# Designing an antibody against an Alcanivorax Rieske protein

The target, a Rieske domain-containing protein from Alcanivorax: MFHRLVRTMDLYDGLRMPVRVGRDELLLIHEDGQTWLVQRRCPHADFPLDRCTVSGSQLRCPGHGMEFSLRTGQCLTASYRLEQYRIDYDGPWLGVEA

The starting antibody Fv: VH: QVQLVQSGAEVKKPGASVKVSCKASGYTSDYVPIHWVRQAPGQGLEWMGWIALADGKTNYAQKVQGRVTMTADTSTSTAYMDLRSLRSDDTAVYYCARSYFDTGRIVWGQGTTVTVSS VL: DIVMTQTPLSLSVTPGQPASISCKSSQSALKSHELFTYYWYLQKPGQPPQLLIYELSNRDSGVPDRFSGSGSGTDFTLKISRVEAEDVGIYYCMQALRVPLTFGQGTKVEIK

Folding the sequences together gives this model.
Amino acid sequence: MFHRLVRTMDLYDGLRMPVRVGRDELLLIHEDGQTWLVQRRCPHADFPLDRCTVSGSQLRCPGHGMEFSLRTGQCLTASYRLEQYRIDYDGPWLGVEA
Amino acid sequence: QVQLVQSGAEVKKPGASVKVSCKASGYTSDYVPIHWVRQAPGQGLEWMGWIALADGKTNYAQKVQGRVTMTADTSTSTAYMDLRSLRSDDTAVYYCARSYFDTGRIVWGQGTTVTVSS
Amino acid sequence: DIVMTQTPLSLSVTPGQPASISCKSSQSALKSHELFTYYWYLQKPGQPPQLLIYELSNRDSGVPDRFSGSGSGTDFTLKISRVEAEDVGIYYCMQALRVPLTFGQGTKVEIK
């Protein structure tokens, strides 16, 4: 089932939109023309990622500064992994198959 | 229906500031940006910037960078555009615009005429 | 910035005849979803711009079916199958693919 999240025209750099897909709390991130969908809470200490910083396909958690690759989900300095979700498009909509 | 209602016309002198409001009502999301666009007399449409109400993030057109501040009050669903150091070539109709959350339609406010004259 | 170039800039049409307005983007819509970021507006004399076509080809509420939008790549077209007196005004294309939002220069449509 395709879950519509946002229209592509409404994406803006700096977008950090919490979304709910079934039971999962996720975070839609748009930065530098790229879009990711990740778990909303940091796997290190469950801190909300709503105010994360993103640069060069890396995400920095605002809680304790843990950094994750948005390409792989791997934490740069520890064995934590940030869960990522595949985004897709249906007409004007960006969404996720779930 | 989404509606955007703007504040009334303003007459200003060069060097002054103007603050235009844009109140959104109806179904919408704070994550859908409000855009500001102006049109000088007899000219085309010129984008000025946007503000996202959810986080206050903004993006300004290069031509007005440093003279414009866009703000929002989420409790009243109102966006503001403050243009400072006004010049005669800032005379224009100023519009706010926003897409519907559930469709790709874009609604425009009725426009606010700002006249800058000595 | 994405430049939107409209042709023609002025169009004089006999009532009941078709009209076609082209808008060329300086950046190609490479992915299919990018096509849904193109819009057409009509500005009648003394009025704010009014939405005609949103997301490439959808007519706004109350827009007659004589108006149609289409396009791909860099080329986008608004067609009016039979121009009527009420269609007089300035037509603008707009892109919303990325900021700054940019508009064509406008096409003034007049009745002969």

The site centers on a short target helix, Thr8 to Asp10, with Arg7 and Tyr12 nearby. The heavy chain also covers a strand within Gly14 to Pro18, while the light chain reaches target Tyr89, Gly91 and Pro92. Both touch target Met9. Numbering is sequential along each chain.

All structures and binding outcomes here come from computation, with no experimental measurements behind them. Each round mutates the running best, and its mutations carry forward only if the prediction improves.

## Heavy-chain phenylalanine 101 to glutamate; light-chain threonine 37 to asparagine

What do more polar side chains do in CDR-H3 and CDR-L1?

The design is predicted to bind better and becomes the running best. Light-chain Asn37 trades packing against target Met9 for a hydrogen bond to Thr8, although light-chain His33 and Tyr39 lose contact with that helix. Heavy-chain residue 101 still only grazes target Arg7 and Trp93. The new bond may contribute, but neither mutation is tested alone.

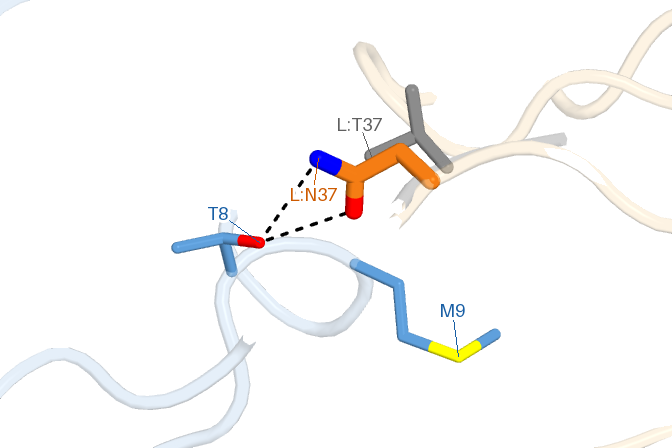
Light-chain threonine 37 to asparagine beside target Thr8 and Met9, with the old side chain gray, the new orange and the target blue. Throughout, dashed lines are the polar contacts of just the one model drawn; a bond that most other predictions lack is treated as absent in the text.

## Heavy-chain aspartate 55 to asparagine and lysine 57 to arginine; light-chain phenylalanine 36 to tyrosine

How do conservative swaps in CDR-H2 and CDR-L1 fare?

The modelled interface deteriorates. The hydrogen bond from heavy-chain residue 55 moves from target Tyr12 to the Gly14 backbone, and heavy-chain Arg57 lacks lysine's packing against Tyr12. Those losses may outweigh a new bond to Tyr12 from the heavy-chain Tyr31 backbone. Light-chain residue 36 stays against target Gly91 and Pro92.

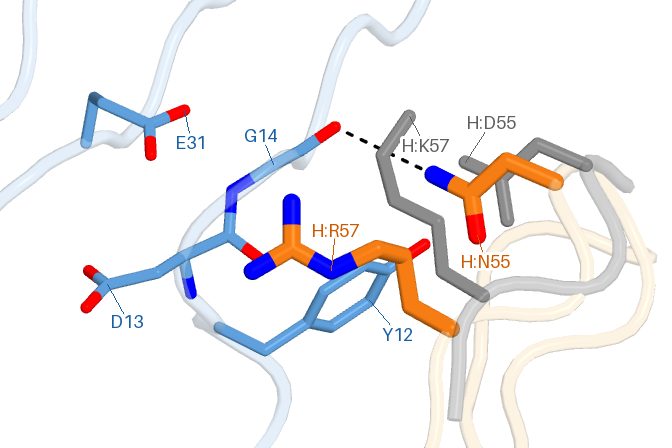
Heavy-chain aspartate 55 to asparagine and lysine 57 to arginine, near target Tyr12, Asp13 and Gly14.

## Heavy-chain valine 32 to histidine; light-chain phenylalanine 36 to glutamine

What if hydrophobic residues in CDR-H1 and CDR-L1 turn polar?

Binding is predicted to be far worse. Heavy-chain Val32 normally rests against target Asp10, and light-chain Phe36 against target Gly91 and Pro92. The mutant cannot be placed reliably, so no new contacts are available to explain the result.

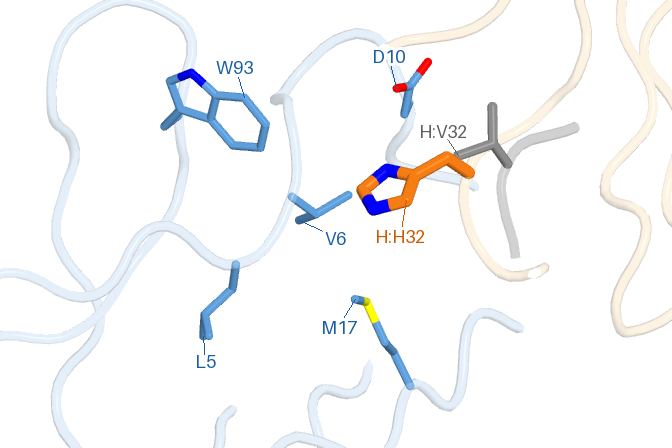
Heavy-chain valine 32 to histidine, with target Asp10, Met17 and Trp93.

## Heavy-chain serine 99 to arginine and glutamate 101 to tyrosine; light-chain asparagine 37 to threonine

What comes of enlarging CDR-H3 side chains while reverting CDR-L1?

This is expected to reduce affinity sharply. Heavy-chain Arg99 replaces serine's hydrogen bond to target Asp10 with a salt bridge, but approaches target Arg7, which probably repels it. Heavy-chain Tyr101 finds no lasting contact, and light-chain residue 37 loses its bond to target Thr8.

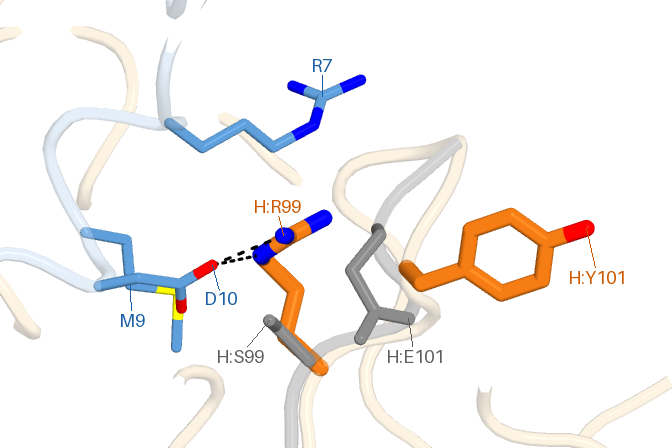
Heavy-chain serine 99 to arginine and glutamate 101 to tyrosine, with target Arg7, Met9 and Asp10.

## Heavy-chain aspartate 55 to asparagine and tyrosine 100 to aspartate; light-chain phenylalanine 36 to tyrosine

How do two earlier swaps behave alongside a new CDR-H3 acid?

Together they are predicted to stabilize the complex, and all three join the running best. Heavy-chain Asn55 gives up the bond to target Tyr12, while the heavy-chain Tyr31 backbone gains one. Light-chain Tyr36 packs as phenylalanine does. Heavy-chain residue 100 still only brushes target Arg7, which loses backbone bonds from heavy-chain Asp102 and Thr103.

Comparison with round 2 points to adding heavy-chain Asp100, keeping Lys57, or both. The acid may attract target Arg7 from a distance.

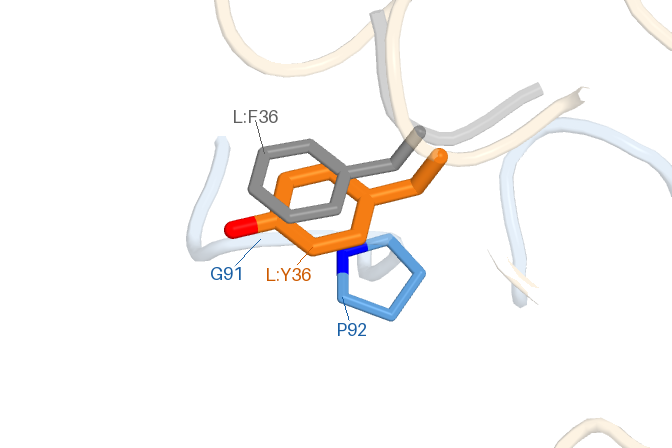
Light-chain phenylalanine 36 to tyrosine, beside target Gly91 and Pro92.

## Heavy-chain tryptophan 50 to glutamine; light-chain histidine 33 to valine and asparagine 37 to tyrosine

What happens when CDR-H2 loses a ring and CDR-L1 is reshaped?

The combination is expected to hurt. Heavy-chain Gln50 scarcely reaches target Tyr12, so lost aromatic packing is a plausible cause. Light-chain Val33 still meets target Tyr89. Light-chain Tyr37 bonds to target Thr8 and lies against the helix, but lacks the Met9 backbone bond that asparagine makes in the running best.

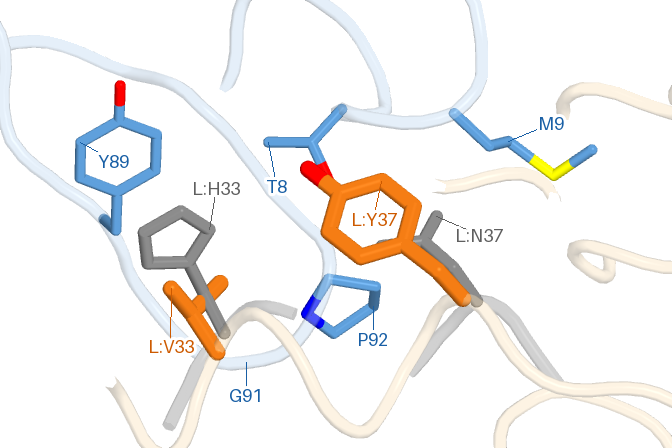
Light-chain histidine 33 to valine and asparagine 37 to tyrosine, with target Thr8, Met9 and Tyr89.

## Heavy-chain asparagine 55 to valine; light-chain glutamate 55 to alanine

Do nonpolar residues suit CDR-H2 and CDR-L2?

This pair is predicted to bind worse. Heavy-chain Val55 gains packing against target Tyr12. Light-chain Ala55 still touches target Pro92 but cannot make glutamate's salt bridge to Arg7. New hydrogen bonds to that arginine from heavy-chain Gly104 and light-chain Tyr39 apparently fail to compensate.

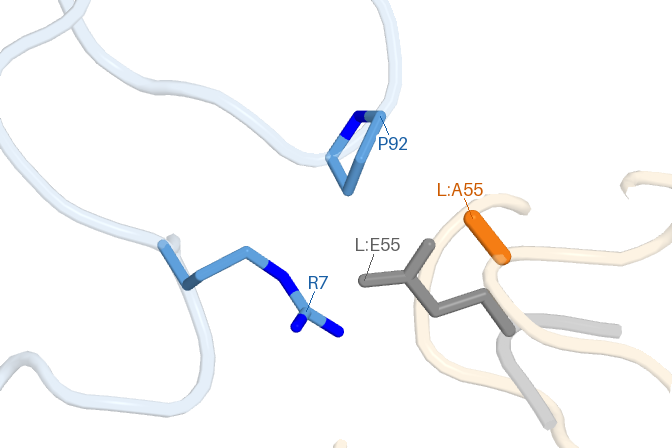
Light-chain glutamate 55 to alanine, near target Arg7 and Pro92.

## Heavy-chain glutamate 101 to glycine; light-chain asparagine 37 to threonine

What follows from removing a CDR-H3 side chain and restoring threonine in CDR-L1?

The mutations are predicted to destabilize the complex. Heavy-chain Gly101 keeps the backbone bond to target Arg7 but drops a negative charge. Light-chain Thr37 packs against target Thr8 and Met9 without asparagine's hydrogen bonds. Either loss could matter.

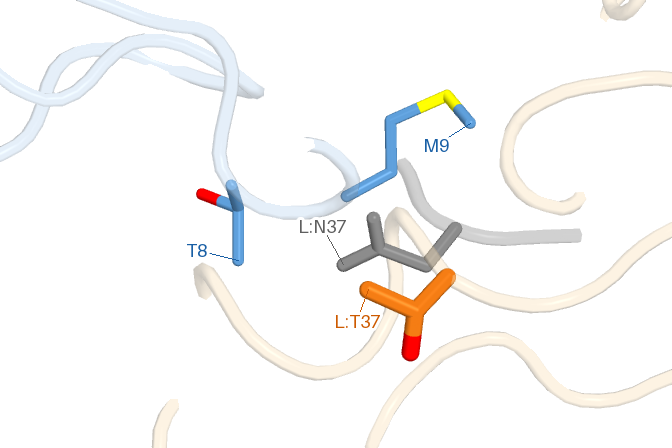
Light-chain asparagine 37 to threonine, beside target Thr8 and Met9.

## Heavy-chain tyrosine 31 to phenylalanine; light-chain glutamate 55 to lysine

What if CDR-H1 sheds a hydroxyl and a CDR-L2 charge reverses?

The modelled interface deteriorates greatly. Heavy-chain Phe31 preserves tyrosine's contacts, which casts suspicion on light-chain Lys55. It still touches target Pro92, but replaces the salt-bridge partner of target Arg7 with a like charge.

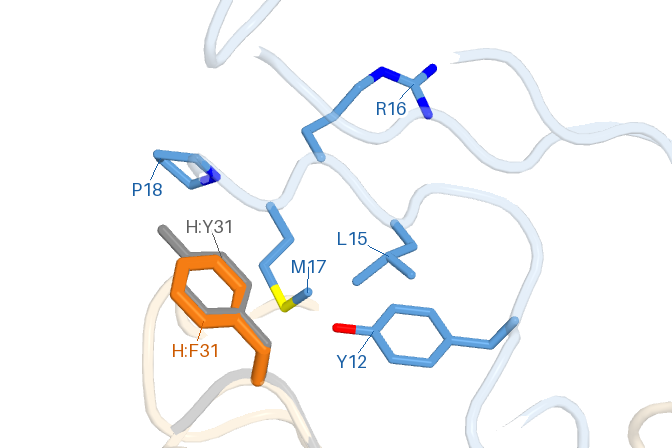
Heavy-chain tyrosine 31 to phenylalanine, with target Tyr12 and Leu15 through Pro18.

## Heavy-chain lysine 57 to tyrosine; light-chain alanine 96 to methionine

Is extra bulk useful in CDR-H2 and CDR-L3?

Here it is expected to reduce affinity. Heavy-chain Tyr57 meets target Gly14 and light-chain Met96 meets target Met9, as their predecessors do. However, heavy-chain Ile106 loses target Met9 and light-chain Asn37 loses its bond to target Thr8, suggesting that the added methionine crowds its neighbors.

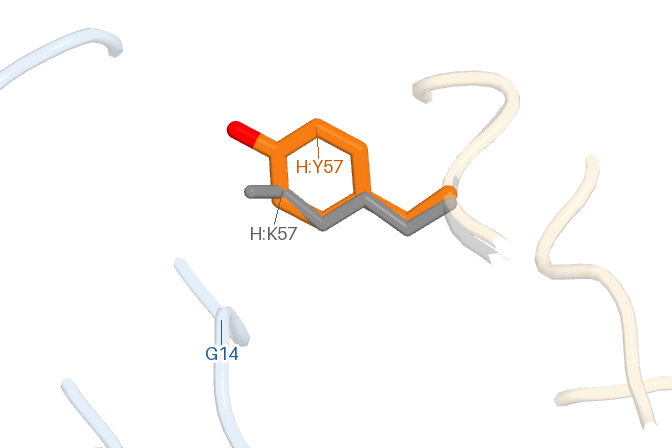
Heavy-chain lysine 57 to tyrosine, beside target Gly14.

## Heavy-chain serine 29 to arginine; light-chain asparagine 37 to tyrosine and alanine 96 to valine

How do larger residues fare across CDR-H1, CDR-L1 and CDR-L3?

The design is predicted to bind far worse. Heavy-chain Arg29 gains packing against target Met17, and light-chain Val96 keeps contact with target Met9. Light-chain Tyr37 bonds to the target Thr8 backbone but loses the Met9 bond. Crowding at the helix is possible, though the contacts do not explain so large a drop.

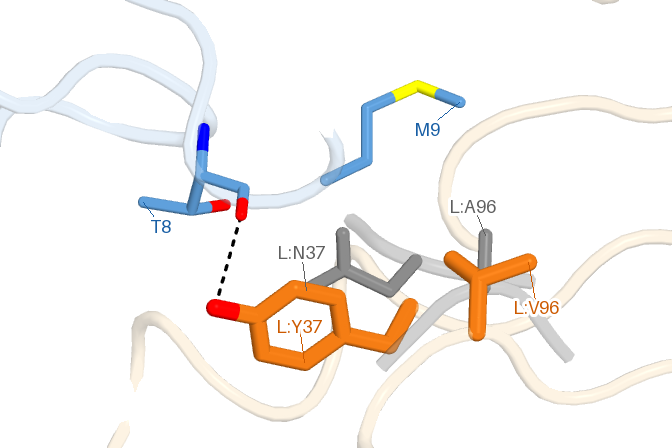
Light-chain asparagine 37 to tyrosine and alanine 96 to valine, with target Thr8 and Met9.

## Heavy-chain tryptophan 50 to tyrosine; light-chain asparagine 37 to aspartate

What do a smaller CDR-H2 ring and a CDR-L1 acid bring?

They are predicted to destabilize the complex severely, and the antibody shifts position. Heavy-chain Tyr50 retains target Tyr12. Light-chain Asp37 leaves target Thr8 and Met9 for a salt bridge to Arg7 and contact with Pro92. The charge may draw this loop away from a better fit.

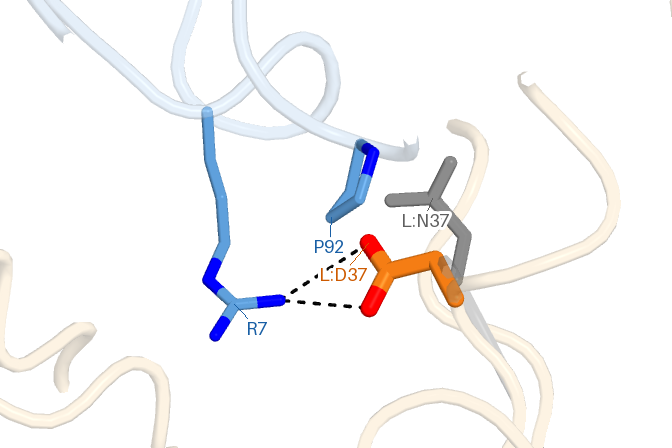
Light-chain asparagine 37 to aspartate near target Arg7 and Pro92, with the old binder laid onto the new pose.

## Heavy-chain aspartate 100 to glutamate and glutamate 101 to tyrosine

How does CDR-H3 respond to a longer acid beside an aromatic ring?

The change is expected to hurt. Heavy-chain residue 100 remains at the fringe of target Arg7. Heavy-chain Tyr101 adds packing against target Leu5 and Trp93 and bonds to the Leu5 backbone. Those gains may be outweighed by the lost negative charge, or by light-chain Asn37 losing its bond to target Thr8.

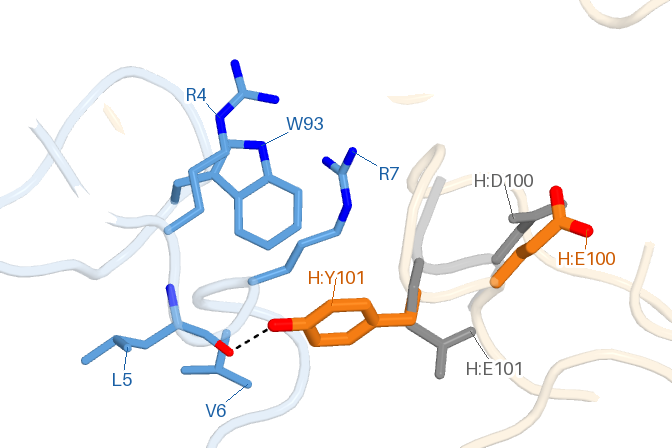
Heavy-chain aspartate 100 to glutamate and glutamate 101 to tyrosine, with target Leu5, Arg7 and Trp93.

## Heavy-chain serine 99 to arginine and glycine 104 to aspartate

What happens when CDR-H3 gains a pair of opposite charges?

Predicted binding is much worse. Heavy-chain Arg99 forms a salt bridge with target Asp10, and heavy-chain Asp104 forms one with target Arg7, which glycine hardly touches. Yet the two arginines again sit close together. As in round 4, repulsion or bulk may cost more than the bridges return.

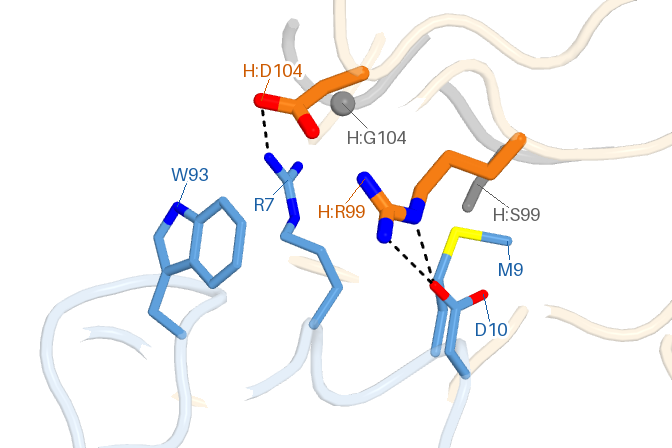
Heavy-chain serine 99 to arginine and glycine 104 to aspartate, with target Arg7, Met9 and Asp10.

## Heavy-chain serine 29 to asparagine and serine 99 to threonine

What if serines in CDR-H1 and CDR-H3 grow but stay neutral?

This is expected to enhance affinity, and both mutations enter the running best. Heavy-chain Thr99 keeps serine's contact with target Met9 and bond to Asp10, and adds packing against Asp10, plausibly through its extra methyl group. Heavy-chain residue 29 still only skims target Met17. Elsewhere, heavy-chain Asn55 bonds to target Tyr12 and light-chain Tyr39 regains target Met9. Neither mutation can take sole credit.

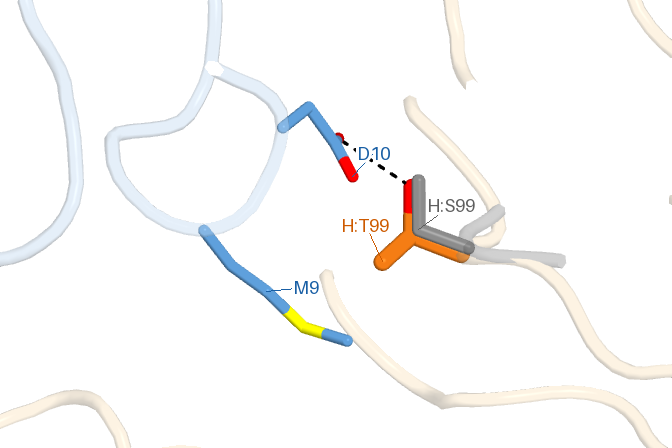
Heavy-chain serine 99 to threonine, beside target Met9 and Asp10.

## Heavy-chain asparagine 29 to aspartate and tyrosine 31 to asparagine

How does CDR-H1 fare with an added acid and an amide replacing its ring?

The modelled interface deteriorates steeply. Heavy-chain Asn31 retains target Leu15 and Met17 but loses Arg16, Pro18 and the backbone bond to Tyr12. Heavy-chain Asp29 stays peripheral, so reduced coverage of the strand seems the likelier cause.

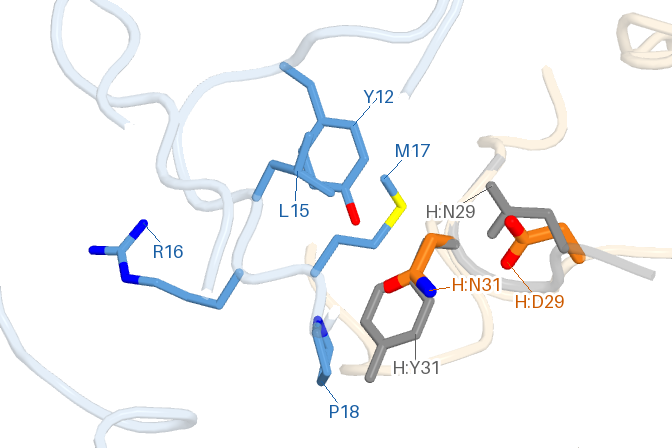
Heavy-chain asparagine 29 to aspartate and tyrosine 31 to asparagine, with target Tyr12 and Leu15 through Pro18.

## Which design comes out ahead?

The round 15 design is predicted to bind far better than the start, with a confidently modelled interface. It carries heavy-chain Asn29, Asn55, Thr99, Asp100 and Glu101, plus light-chain Tyr36 and Asn37.

Its sequence: VH: QVQLVQSGAEVKKPGASVKVSCKASGYTNDYVPIHWVRQAPGQGLEWMGWIALANGKTNYAQKVQGRVTMTADTSTSTAYMDLRSLRSDDTAVYYCARTDEDTGRIVWGQGTTVTVSS VL: DIVMTQTPLSLSVTPGQPASISCKSSQSALKSHELYNYYWYLQKPGQPPQLLIYELSNRDSGVPDRFSGSGSGTDFTLKISRVEAEDVGIYYCMQALRVPLTFGQGTKVEIK

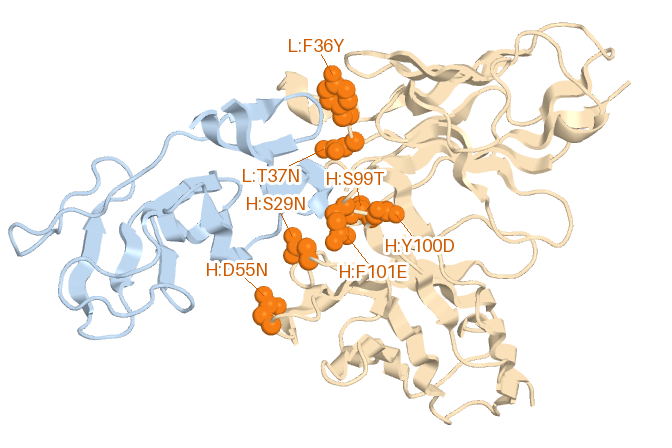
The whole final complex, with the target pale blue, the binder pale orange and side chains that differ from the start as orange spheres.

## What does this target want from a binder?

Because mutations come in groups, preferences at single positions are inferences. At the target helix, the predictions favor compact, neutral hydrogen-bonding residues: light-chain Asn37 for target Thr8 and heavy-chain Thr99 for target Asp10. Heavy-chain Ile106, light-chain Tyr39 and a small light-chain Ala96 surround target Met9.

Around the helix, they favor aromatic rings: heavy-chain Tyr31 across target Leu15 to Pro18, heavy-chain Trp50 against target Tyr12, and light-chain Tyr36 over target Gly91 and Pro92. Target Arg7 appears best served by a salt bridge from light-chain Glu55, with acids nearby at heavy-chain 100 and 101.

The predictions disfavor arginine at heavy-chain 99, loss of the acid at light-chain 55, loss of the ring at heavy-chain 31, added bulk at light-chain 96, and threonine, tyrosine or aspartate at light-chain 37. An added salt bridge or packing contact does not ensure better predicted binding, especially when existing hydrogen bonds are lost with it.